User: How does an antibody grip a mostly helical surface where positively charged lysines and arginines lie among hydrophobic side chains? The target is a bacterial transporter, possibly just one domain.

Target: MDTNKQPANRPALEGITLEMMVTQLSERIGWEAMGAAVPIRCFAHDPSIKSSLKFLRRTPWARAKVEELYLRVK

Starting antibody Fv: VH: EVQLVQSGAEVKKPGSSVKVSCKASGGTFRKSEISWVRQAPGQGLEWMGVIDNDDGTADYAQKFQGRVTITADESTSTAYMELSSLRSEDTAVYYCARDLRTDDYYKEKYWGQGTLVTVSS VL: NFMLTQPHSVSESPGKTVTISCTRSSGGIAYYNVQWYQQRPGSAPTTVIYRATDRQSGVPDRFSGSIDSSSNSASLTISGLKTEDEADYYCQSEDAEIYTFVFGGGTKLTVL

This is the structural model for those sequences.
Amino acid sequence: MDTNKQPANRPALEGITLEMMVTQLSERIGWEAMGAAVPIRCFAHDPSIKSSLKFLRRTPWARAKVEELYLRVK
Amino acid sequence: EVQLVQSGAEVKKPGSSVKVSCKASGGTFRKSEISWVRQAPGQGLEWMGVIDNDDGTADYAQKFQGRVTITADESTSTAYMELSSLRSEDTAVYYCARDLRTDDYYKEKYWGQGTLVTVSS
Amino acid sequence: NFMLTQPHSVSESPGKTVTISCTRSSGGIAYYNVQWYQQRPGSAPTTVIYRATDRQSGVPDRFSGSIDSSSNSASLTISGLKTEDEADYYCQSEDAEIYTFVFGGGTKLTVL
């Protein structure tokens, strides 16, 4: 059975909050590249740190994809 | 300890409005959301809307859009739900529920005791 | 939009184990949060499980939540049943992209 798509325990993310990940991604690669990699509405339509966090805190699959992206580009 | 205390029962006439309060204690008020959920007699739970206590932004179920207004007052740690143009089918127990959050996730959810609103002619 | 389907009722004897299912009609249930609530007659709901598997503070460890991706369902399992567990149980899930929050129809648990 596949487990829940909740964010996995990732030691490389220790001490790194969701806000830090989204902030650093937006600064490093920009919202357009983030939306291409993780196609969710909050990265494409009036993107902001706040709207992204509101969505990601409630959306396990999207949070996991953002974590994967962050680890690829850091 | 986290607690939610709601205002008392109300009897209303059709066409009027009701405003129910929900006073939260415990935790940091801004690090939570307050949802409103109602339950008609003998029925299940129905989500009405939510307010983000961090910035005061509210979102509503489509069924209630235009009739419901949800607000919060950080200084008193109190959320309010106002339902207008009341009809007999709005007779229900109205609950507030508070989702606590961390920086990363919404976690534990706490419920108020409920407020019975009776709409009768 | 999606629906959550629960059995209307379940029953079991004290000391036994019961499982209450919650099937999501669209969207993979494993991709979204799931909550479980208990409501005793005449009382407000209380939270049992949040984020599919996490117990609310003060909830005994004989309550557990799980996900089955193959049937697209969540389950609440109650072991060591007590008469005080007799209540209605509601699952709830969400899709934050369209800000949709849905309750299941509820399951009446009878402890005989």

Advisor: Acids can pair with those charges, while aromatic rings can cover hydrophobic groups, including the stems of basic side chains. Every structure and binding outcome here is computed rather than measured. Numbering is sequential along each chain; antibody residues are marked heavy or light, and all others are the target's.

User: Categorise heavy D104W: affinity-enhancing, affinity-reducing, or affinity-neutral.

Advisor: Affinity-enhancing, by prediction. In CDR-H3, heavy Asp104 forms a salt bridge with Arg63. Tryptophan gives that up but keeps the backbone hydrogen bond and spreads across Pro7, Thr17, Leu18, Met21, Arg63 and Glu67. Burying this partly hydrophobic patch probably outweighs the charge pair. This becomes the parent sequence.

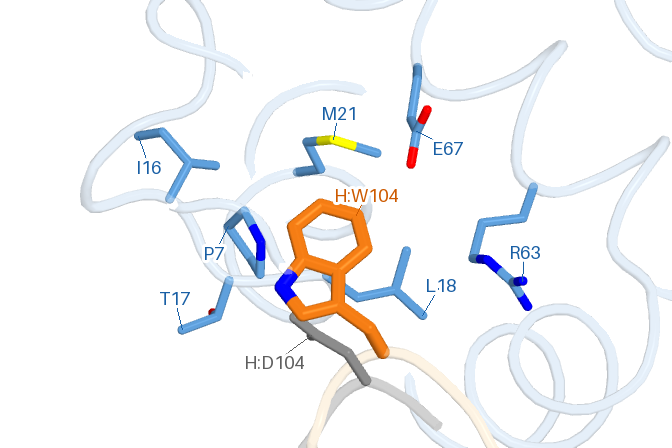
Heavy D104W, old side chain gray and new orange, with target residues including Leu18, Met21 and Arg63 in blue. Each close-up shows one of several predicted models, with close polar atoms joined by dashes; some don't hold up in repeat predictions, and the text doesn't count them.

User: Is heavy R101D an improvement over the parent sequence?

Advisor: No, predicted binding takes a large step backward. Heavy Arg101 rests against Arg57 despite their like charges. Aspartate makes a salt bridge instead, but nearby heavy Asp103 loses its hold on Leu18, suggesting that another acid unsettles the loop.

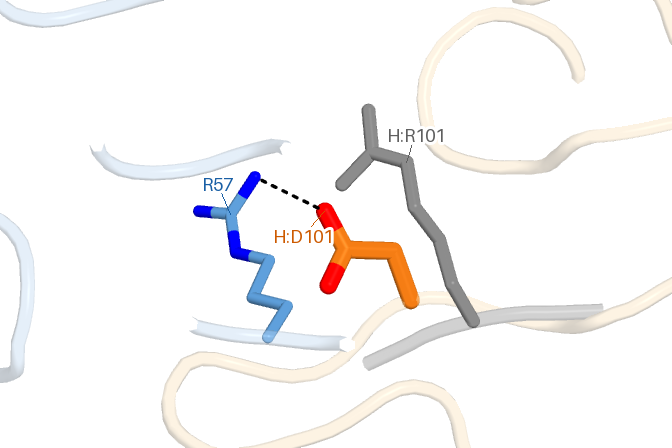
Heavy R101D beside target Arg57.

User: Does heavy A58P/R101Y with light T53S/Y99E sacrifice binding strength?

Advisor: No, predicted strength is preserved. Heavy Tyr101 still lies against Arg57, heavy position 58 stays out of contact, and light Ser53 only grazes Lys5. Light Glu99 gains a salt bridge to Arg41 while heavy Asp103 loses one to Arg57, perhaps an even trade. The parent sequence stays.

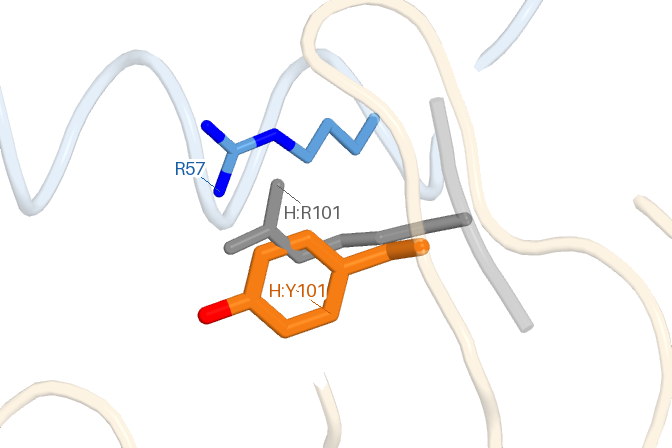
Heavy R101Y, one of this trial's substitutions, beside target Arg57.

User: Does heavy R101Y alone cost us anything?

Advisor: No cost; modelled binding holds. The ring replaces arginine against Arg57, which gains a hydrogen bond from the heavy Thr102 backbone and loses its bridge to heavy Asp103. A positive charge seems dispensable here, but the substitution is not kept.

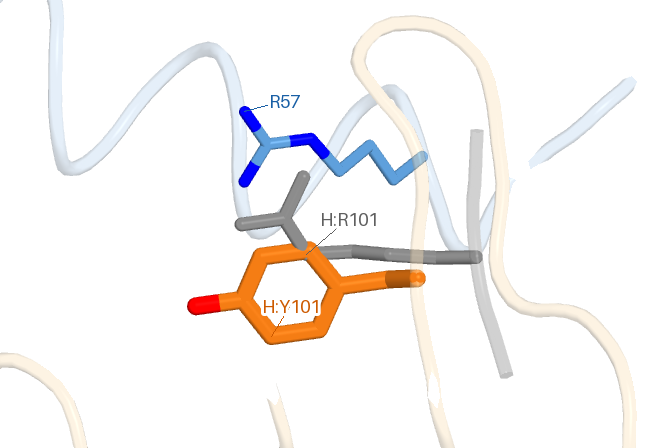
Heavy R101Y with target Arg57.

User: Will the target be bound less tightly after light A30R/Y31R/R51H/E97D?

Advisor: No, more tightly, the prediction says. Light Arg31 replaces tyrosine against Trp61, plausibly because a cation suits an aromatic face. Light His51 removes a positive charge near Arg63, light Arg30 brushes Asp2, and the shorter light Asp97 withdraws from Arg41 and Phe55. Light Tyr99 also engages Lys54 and Arg58. No substitution can be credited alone, and all four enter the parent sequence.

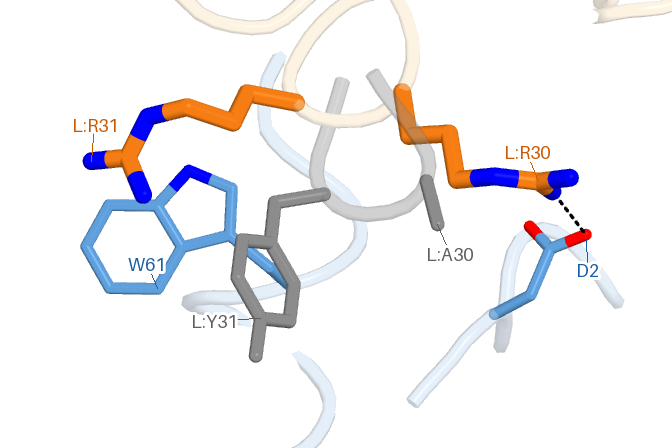
Light Y31R and A30R with target Asp2 and Trp61.

User: How would you categorise heavy R30S/K107S with light N33D?

Advisor: Affinity-reducing, as computed. Neither heavy position has a lasting target contact before or after. Light Asn33 gives up its hydrogen bond to Asn4, and the aspartate hardly reaches Arg57 or Arg58. Salt bridges rearrange and light Tyr99 loses its hydrogen bond to Arg58, so the cause is uncertain.

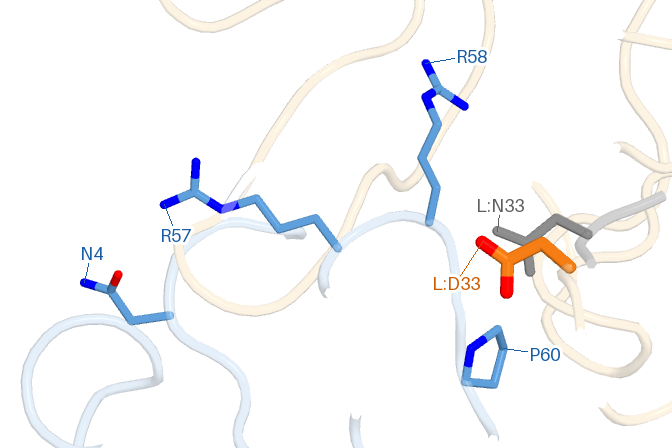
Light N33D among target Asn4, Arg57, Arg58 and Pro60.

User: Is heavy D99E/W104T with light N33D/H51R an improvement?

Advisor: No, it is a predicted step backward. Heavy Glu99 keeps the bridge to Arg58, but heavy Thr104 is too small to cover tryptophan's patch. Both light substitutions lose contact with Asn4, and light Arg51 puts like charge near Arg63. Lost packing likely contributes.

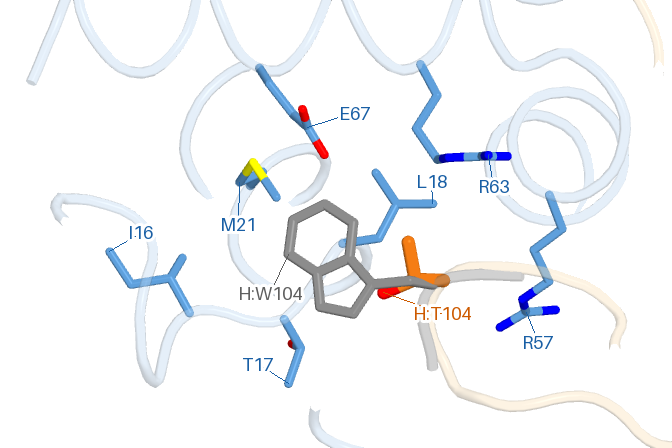
Heavy W104T facing target Leu18, Met21 and Arg63.

User: Does heavy W104D with light R31K/H51R/D97E sacrifice strength?

Advisor: Yes, a great deal of predicted strength. Heavy Asp104 recovers its bridge to Arg63 but surrenders the ring's broad coverage. Light Lys31 stays on Trp61, light Arg51 leaves Asn4, and light Glu97 regains Arg41 and Phe55. The restored contacts apparently cannot compensate.

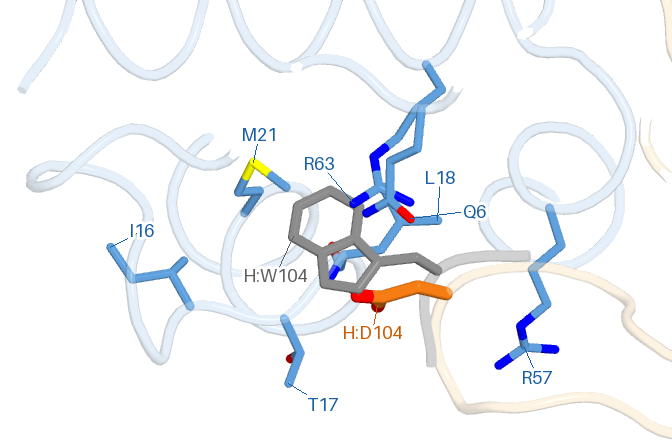
Heavy W104D near target Leu18, Met21 and Arg63.

User: Does heavy D55G/D99E with light E94Y cost any binding?

Advisor: No, it gains binding in the model. In CDR-L3, light Glu94 scarcely reaches Arg58, whereas tyrosine lies against it and hydrogen-bonds to its backbone. Heavy Glu99 maintains the bridge to Arg58, and heavy Gly55 drops one to Lys50. Enclosing Arg58 better may explain the gain, though no substitution is isolated. All three join the parent sequence.

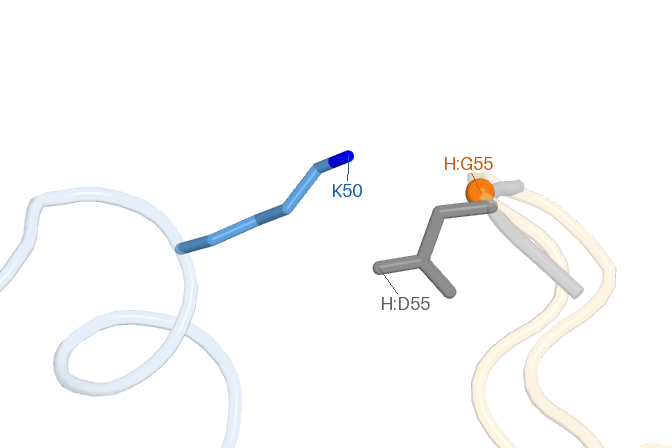
Heavy D55G beside target Lys50.

User: Will binding be less tight after heavy E99D/W104Y with light R31D/H51R?

Advisor: Yes, it is expected to be far less tight. The shorter heavy Asp99 loses Arg58 here, and heavy Tyr104 keeps Leu18 and Met21 but not Ala8 or Glu67. Light Asp31 meets Trp61 without a positive charge, while light Arg51 reaches Asn4. Light Tyr94 also loses its hydrogen bond, so several losses may add up.

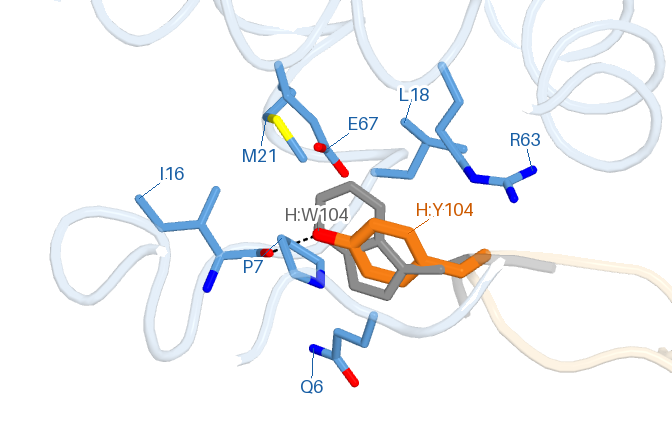
Heavy W104Y with target Ile16, Leu18, Met21 and Arg63.

User: Categorise light N33W/T53L/A96Y.

Advisor: Strongly affinity-reducing, by prediction. Light Trp33 expands a faint touch on Pro60 into packing that includes Asn4 and Arg58, light Leu53 finds Met1, and light Tyr96 keeps alanine's contact with Phe55. Light Tyr99 comes off Arg58, possibly through crowding, but the contacts hardly explain so large a drop.

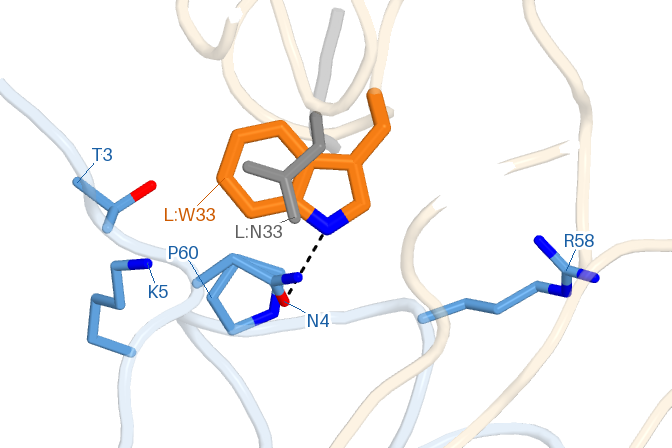
Light N33W near target Asn4, Arg58 and Pro60.

User: Does heavy T102I with light R31P/Y99N/F101L improve on the parent sequence?

Advisor: No, it is a large computed step backward. Heavy position 102 only skims Arg57 either way. Light Pro31 abandons Trp61, light Asn99 barely reaches Lys54 and Arg58, and light Leu101 loses Arg58. Removing two rings around that arginine probably contributes.

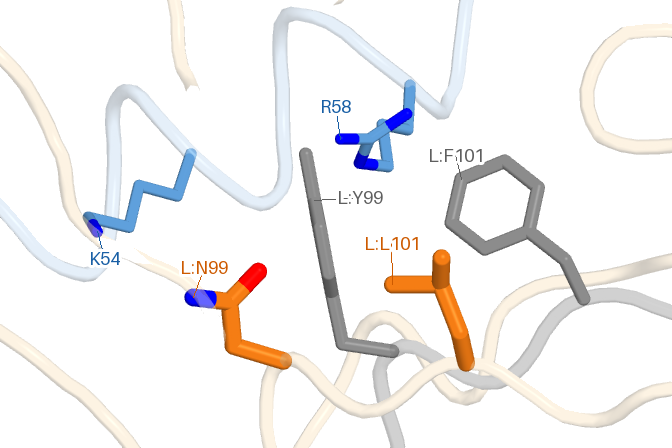
Light Y99N/F101L with target Lys54 and Arg58.

User: Does light Y99W sacrifice binding strength?

Advisor: Yes, predicted strength is sacrificed. Tryptophan keeps Lys54 and adds Phe55, but loses tyrosine's packing and hydrogen bond with Arg58. This single substitution suggests that a well-placed phenol matters more than ring size.

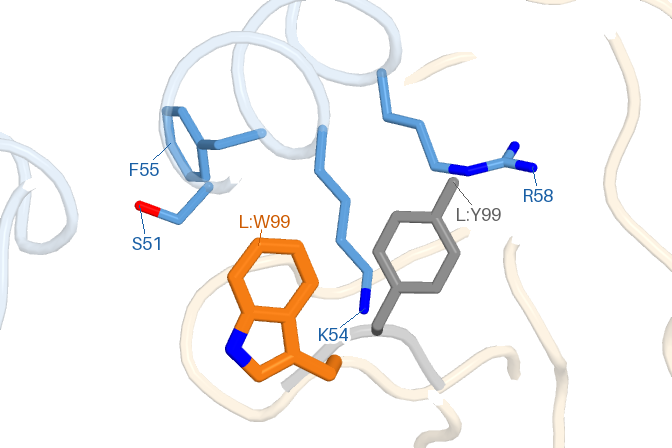
Light Y99W among target Lys54, Phe55 and Arg58.

User: Is there a cost to heavy E99D with light T53W/Y94D/A96Y?

Advisor: Yes, modelled binding weakens. Light Asp94 lacks tyrosine's packing and hydrogen bond with Arg58, a plausible cause. Heavy Asp99 retains its bridge this time, light Trp53 grazes Asp2, and light Tyr96 adds contacts with Lys54 and Arg58, apparently without making up the difference.

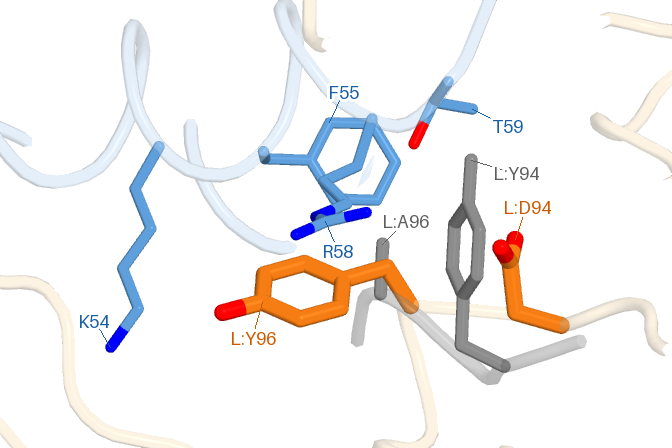
Light A96Y and Y94D with target Lys54, Phe55 and Arg58.

User: Will the target be held less tightly after heavy W104Y with light R30G/Y94E/D97E?

Advisor: Yes, less tightly, as predicted. Heavy Tyr104 bonds to the Ile16 backbone but covers less than tryptophan, and light Glu94 trades tyrosine's hold on Arg58 for a salt bridge. Light position 30 remains out of contact, and light Glu97 settles against Phe55. Either ring replacement could be responsible.

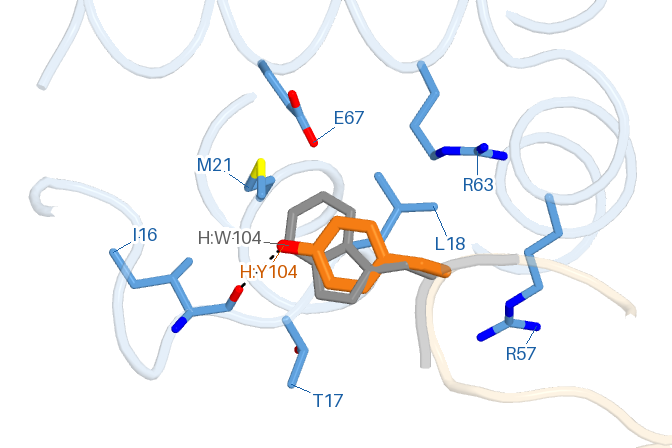
Heavy W104Y near target Ile16, Leu18, Arg63 and Glu67.

User: Which category fits light R31L/Y94D/Y99E?

Advisor: Strongly affinity-reducing in the prediction. Light Leu31 still meets Trp61 and light Asp94 bridges to Arg58, but both tyrosines' packing and hydrogen bonds vanish, and light Glu99 finds no steady partner. Charge alone seems a poor replacement.

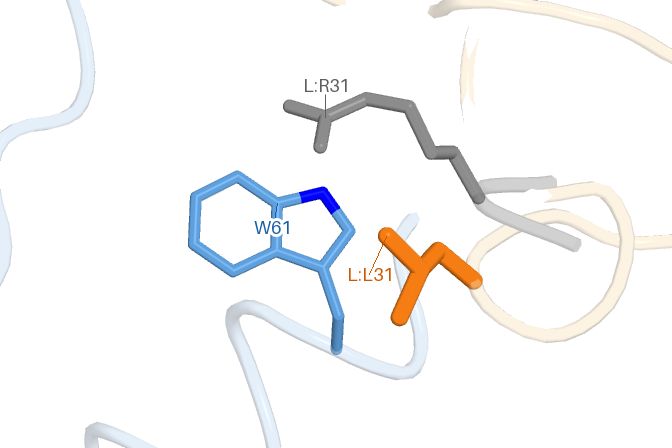
Light R31L beside target Trp61.

User: Which design comes out best, and what does this target want?

Advisor: The best carries heavy D55G/D99E/D104W and light A30R/Y31R/R51H/E94Y/E97D. It is predicted to bind far better than the start, with a confidently modelled interface.

Final design: VH: EVQLVQSGAEVKKPGSSVKVSCKASGGTFRKSEISWVRQAPGQGLEWMGVIDNDGGTADYAQKFQGRVTITADESTSTAYMELSSLRSEDTAVYYCARELRTDWYYKEKYWGQGTLVTVSS VL: NFMLTQPHSVSESPGKTVTISCTRSSGGIRRYNVQWYQQRPGSAPTTVIYHATDRQSGVPDRFSGSIDSSSNSASLTISGLKTEDEADYYCQSYDADIYTFVFGGGTKLTVL

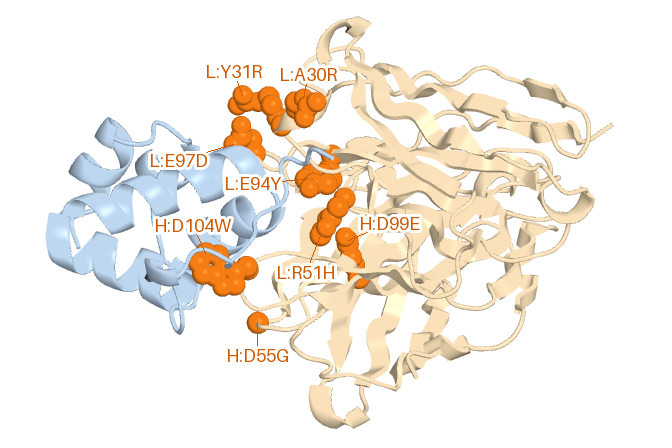
The final complex, target pale blue and antibody pale orange, with side chains that differ from the start as orange spheres.

The predictions favor tryptophan at heavy 104, covering Leu18, Met21 and Arg63; it is the only gain traced to one substitution. They also favor surrounding Arg58 with both acids, heavy Glu33 and Glu99, and rings: heavy Tyr106 and light Tyr94, Tyr99 and Phe101. Around that core, heavy Asp59 pairs with Lys54, light Arg31 lies on Trp61, and heavy 101 accepts arginine or tyrosine against Arg57.

They disfavor aspartate at heavy 101 and tryptophan at light 99. Combined substitutions also argue, less directly, against shrinking heavy 104, putting aspartate or tryptophan at light 33, or exchanging the rings that hold Arg58 for acids. On this basic surface, an extra salt bridge is not expected to repay the loss of close aromatic packing.